The target is a DUF882 domain-containing protein from Rhodospirillales.

Target sequence: MAAGLTRRGILSLGAVVAVGVCNSRTAAAWEPAPERTLRLYNRLTGESFDGVYWAEGRPVAEALARIDWVLRDHRTDTCRRIDLALLNRLSEMQETLDSRHPFEVLSAFRSRETNRKVEGAARDSYHLEGRAVDLRLQGRRAVDLYRCALSIGDGGAGCYAKRNFVHVDTGPTRRWVGA

Starting minibinder: MSSSSEERRRQREEYEAFLQLADYALEEYPESPAAPRMEALKRRFREEGLRLSLAEIAARFRELFDLIDEAA

All structures and effects on binding described here were computed, not measured.

## Step 1: E14N/F65I

In the starting binder, the first parent, E14 lay against target R175, while F65 touched target V143, R147 and L150. With E14N/F65I, predicted association deteriorated sharply, and the pair was dropped. No reliable bound structure emerged. Losing the aromatic ring may have been costly, but neither substitution was tested alone.

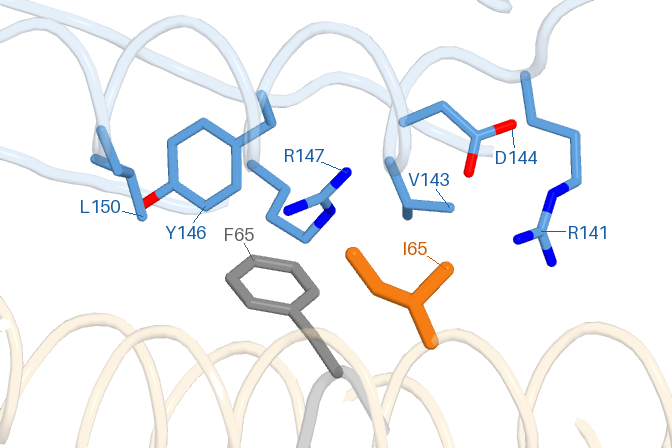
F65I near target V143, R147 and L150, with the old side chain gray, the new one orange and target residues blue. Throughout, dashed lines are the polar contacts of just the one model drawn; the description keeps to bonds found in a majority of the models.

## Step 2: Q20W/A72Y

Binder Q20 hydrogen-bonded to the backbone of target V177, and A72 grazed target R141. Carrying Q20W/A72Y, the binder was expected to attach less firmly, so the parent stayed. W20 rested on target V177 and G178, and Y72 on R141, but the hydrogen bond disappeared and packing shifted elsewhere. Added bulk apparently did not compensate.

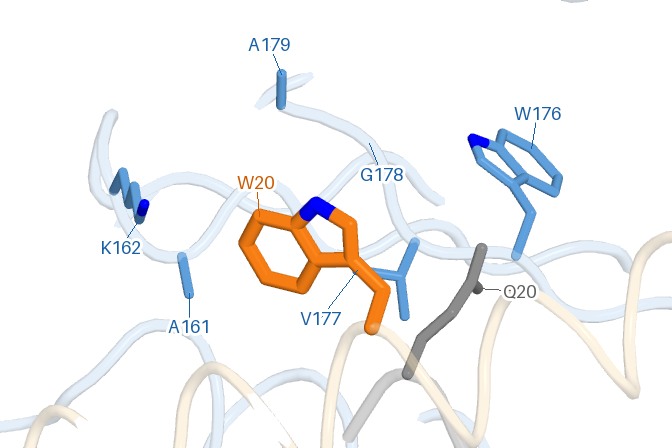
Q20W beside target W176, V177 and G178.

## Step 3: R10E/D66L

Binder R10 leaned on target T173, and D66 brushed target R147. With R10E/D66L, the modelled binder held the target about as firmly, and the parent was retained. E10 still touched T173, suggesting that this contact needed no positive charge, while L66 made no lasting contact.

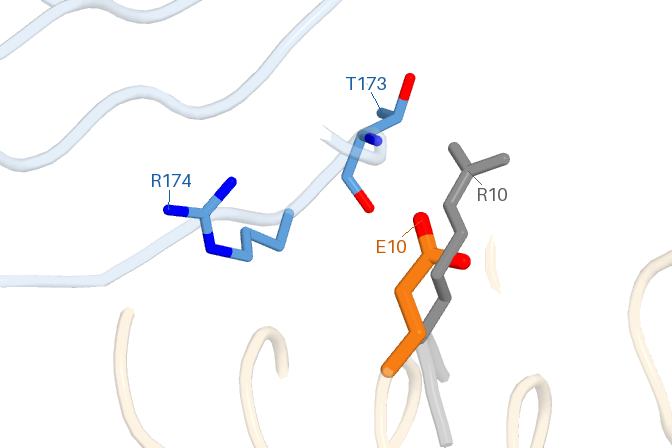
R10E beside target T173 and R174.

## Step 4: A17E/Q20Y

Binder A17 sat against target R175 and W176, one helical turn from Q20 and its bond to target V177. The A17E/Q20Y variant was predicted to bind far less strongly than the parent and was discarded. Its placement was uncertain. Glutamate may have crowded a snug site, or tyrosine may have forfeited the hydrogen bond.

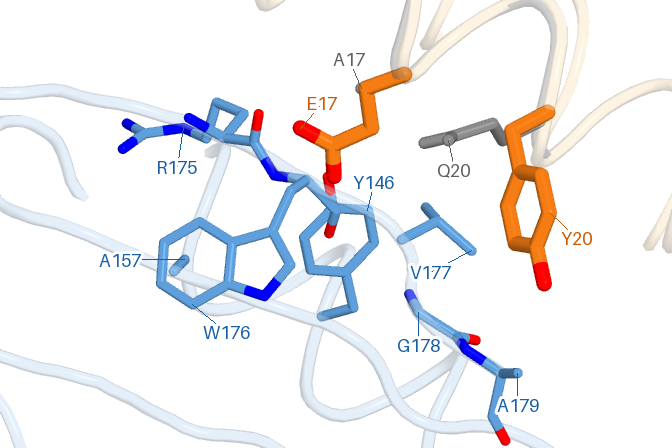
A17E/Q20Y laid onto the parent's pose, near target R175, W176 and V177.

## Step 5: E14K/R46E/F65Y

Binder E14 met target R175, F65 covered the patch around target V143, and R46 in helix 2 had no stable partner on the target. After E14K/R46E/F65Y, predicted binding was much looser, and the parent stood. No dependable complex was found. Lysine beside an arginine and a hydroxyl on a nonpolar patch were both plausible liabilities.

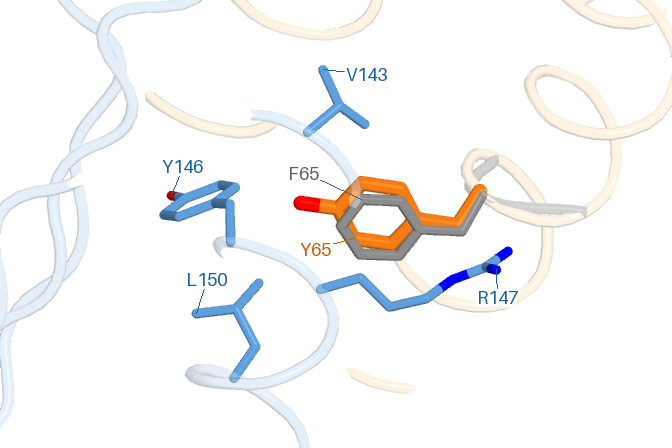
F65Y laid onto the parent's pose, near target V143, Y146, R147 and L150.

## Step 6: E39L

Binder E39, in helix 2, made no persistent contact with the target. With E39L, computed association seemed to hold, and the substitution was not kept. Leucine also stayed out of the interface, probably explaining the lack of effect.

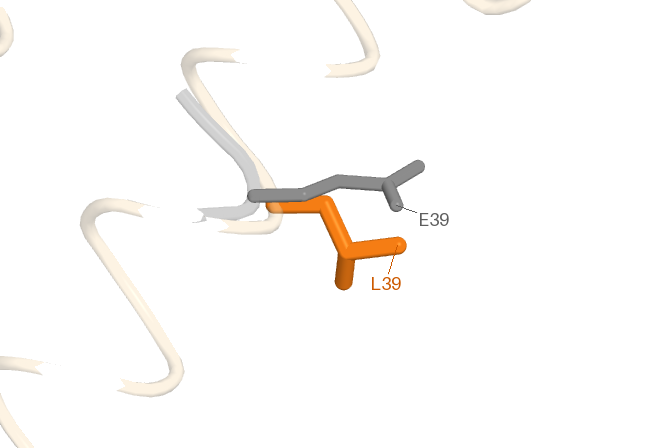
E39L, with no target residue close enough to draw.

## Step 7: L21F/D69E

Binder L21 skimmed target V143 and V177, while D69 formed salt bridges with target R141 and R147, close to target D144. Carrying L21F/D69E, the binder was expected to attach far less firmly, leaving the parent in place. The variant could not be positioned reliably. Both substitutions preserved chemical character but added size, so crowding was a possible cause.

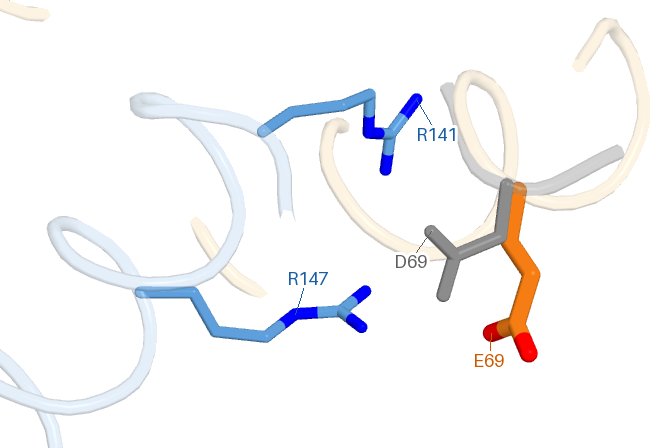
D69E laid onto the parent's pose, near target R141 and R147.

## Step 8: S3M/A58S

Neither S3, in the binder's opening loop, nor A58, in helix 3, consistently touched the target. With S3M/A58S, the modelled binder held the target more firmly and became the parent. The new residues also lacked stable contacts. Elsewhere, binder F65 gained packing against target Y146, and A17 lost its contact with target R175. A subtle repositioning may have helped, but the contacts offered no clear explanation.

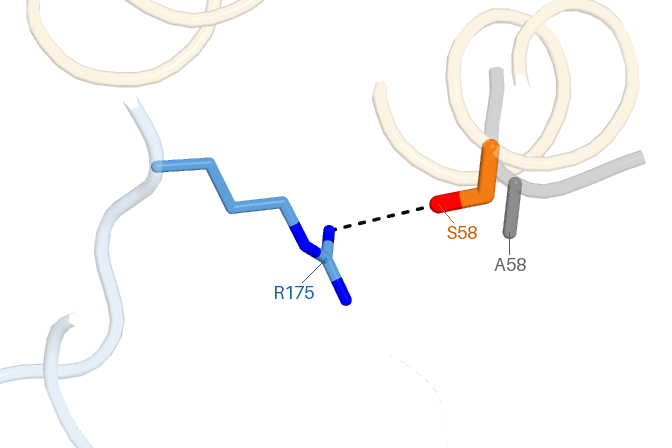
A58S, with target R175.

## Step 9: E14G/F61M

Binder E14 rested against target R175, and F61 against target L150. The E14G/F61M variant was predicted to bind far less strongly than the parent and was set aside. No trustworthy arrangement emerged. Glycine may have destabilized helix 1, although a cost from methionine could not be excluded.

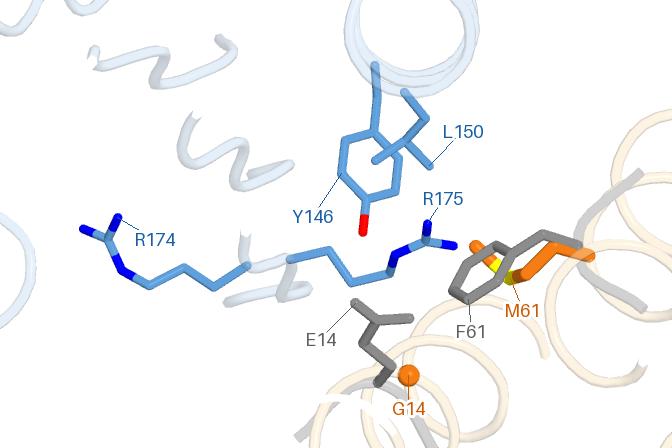
E14G/F61M, with target Y146, L150, R174 and R175.

## Step 10: E16K

Binder E16, in helix 1, had no regular contact with the target. After E16K, predicted binding was tighter, and the substitution was carried forward. K16 did not engage the target either, but binder D66 gained a salt bridge to target R147. The benefit was presumably indirect, perhaps arising from altered charge interactions within the binder.

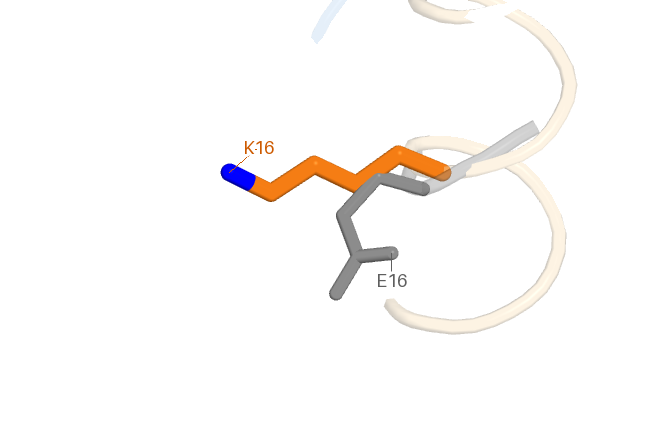
E16K, with no target residue near enough to show.

## Step 11: A17I/Q20V/D66Q

Binder A17 touched target W176, Q20 bonded to target V177, and D66 paired with target R147. With A17I/Q20V/D66Q, computed association deteriorated greatly, and the parent remained. The bound geometry was unresolved. Valine lacks a hydrogen-bonding side chain, glutamine lacks aspartate's charge, and isoleucine needs more room than alanine; any of these could have contributed.

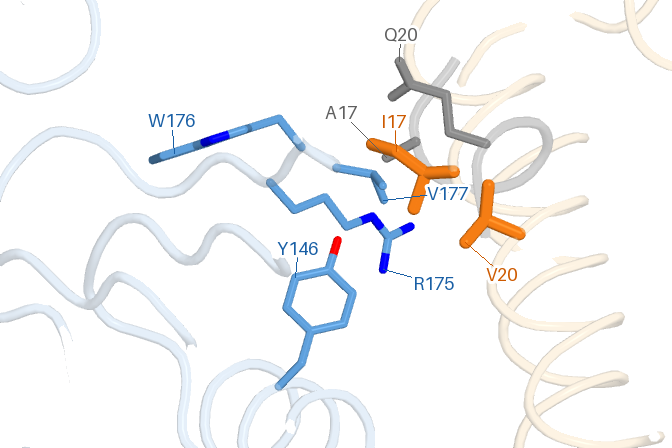
A17I/Q20V near target R175, W176 and V177.

## Step 12: F61L/R62E

In the binder's helix 3, F61 pressed on target L150 and R62 just reached target R147. Carrying F61L/R62E, the binder was expected to attach more firmly, and both substitutions entered the parent. L61 only grazed L150, while E62 formed a salt bridge with R147. Turning repulsion into attraction was the likeliest reason, though R62E was never tested alone.

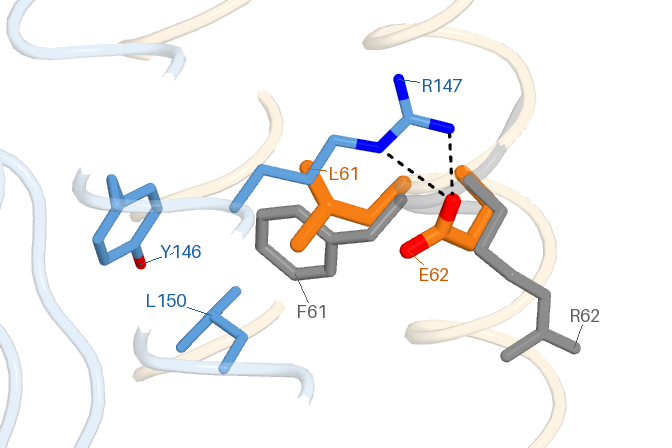
F61L/R62E beside target Y146, R147 and L150.

## Step 13: E14L/F65N/I68V

Binder E14 contacted target R175, F65 spanned target V143, Y146, R147 and L150, and I68 also met V143. With E14L/F65N/I68V, the modelled binder held the target far less firmly and was not pursued. No convincing complex formed. A small polar residue at 65 and a shorter one at 68 probably weakened the hydrophobic packing.

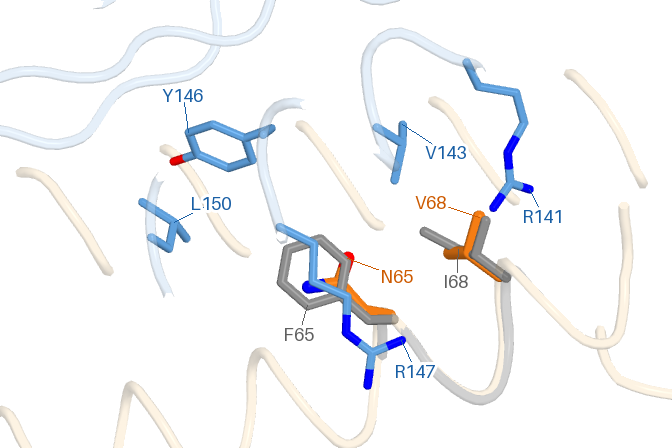
F65N/I68V laid onto the parent's pose, near target V143, Y146, R147 and L150.

## Step 14: R10L/L21Y/I68A

Binder R10 lay on target T173, L21 lightly touched target V143 and V177, and I68 rested on V143. The R10L/L21Y/I68A variant was predicted to bind much less strongly than the parent, which was kept. New contacts could not be assigned. Since position 10 had tolerated glutamate, crowding by tyrosine or lost packing at 68 seemed the likelier causes.

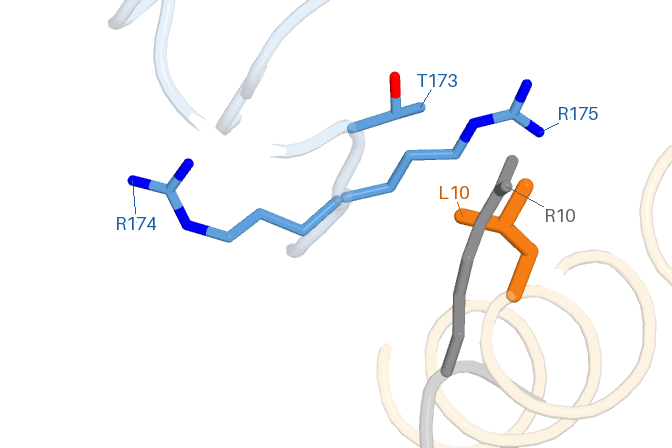
R10L near target T173, R174 and R175.

## Step 15: R10V/E14S/D69S

Binder R10 and E14 touched target T173 and R175, respectively, while D69 bridged target R141 and R147 beside the like-charged target D144. After R10V/E14S/D69S, predicted binding was tighter, and all three were adopted. V10 kept the T173 contact, the serines made only glancing contacts, and binder A17 lost its packing on target W176. Binder R9, E13 and Q20 gained or regained hydrogen bonds to the backbone of target T173, R175 and V177, respectively. Smaller side chains may have let helix 1 settle, and relief of repulsion from D144 may have offset the lost bridges.

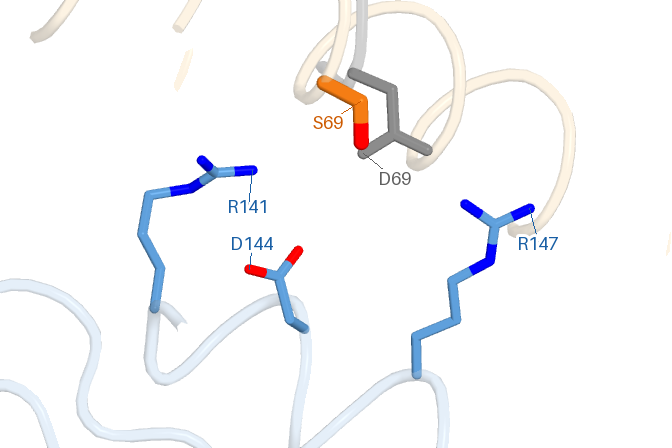
D69S beside target R141, D144 and R147.

## The resulting design

The best design carried S3M/R10V/E14S/E16K/A58S/F61L/R62E/D69S. Its predicted binding was far better than that of the start, and its interface was modelled with confidence.

Final sequence: MSMSSEERRVQRESYKAFLQLADYALEEYPESPAAPRMEALKRRFREEGLRLSLAEISARLEELFDLISEAA

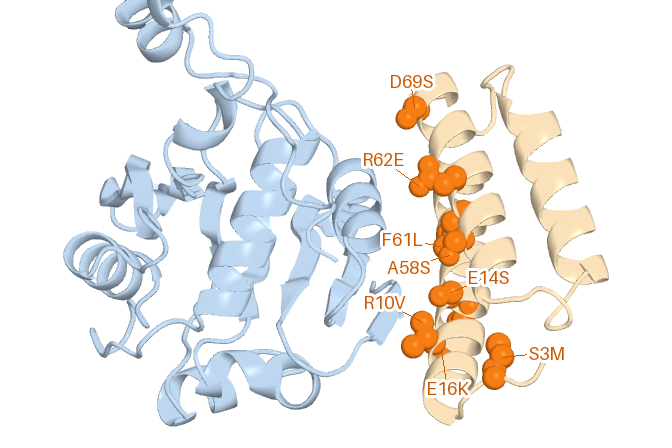
The final complex, with the target pale blue, the binder pale orange and side chains differing from the start as orange spheres.

## What the target wants

On the binder's helix 3, the predictions favored hydrophobic packing flanked by acidic residues. F65 covered target V143, Y146, R147 and L150, I68 added packing on V143, and E62 and D66 paired with R147. An acid was dispensable at binder position 69, near target D144.

On helix 1, they favored polar side chains at 9, 13 and 20 that could hydrogen-bond to the target backbone from T173 to V177, with compact residues at 10, 14 and 17. Binder L21 met target Y146 and V177, Y24 lay on target A161 and K162, and E27 formed a salt bridge with K162.

Every variant that replaced binder F65 or Q20, enlarged A17 or L21, or shortened I68 was predicted to bind worse. Those substitutions always came with others, so their individual costs remained uncertain, but the predictions favored avoiding them.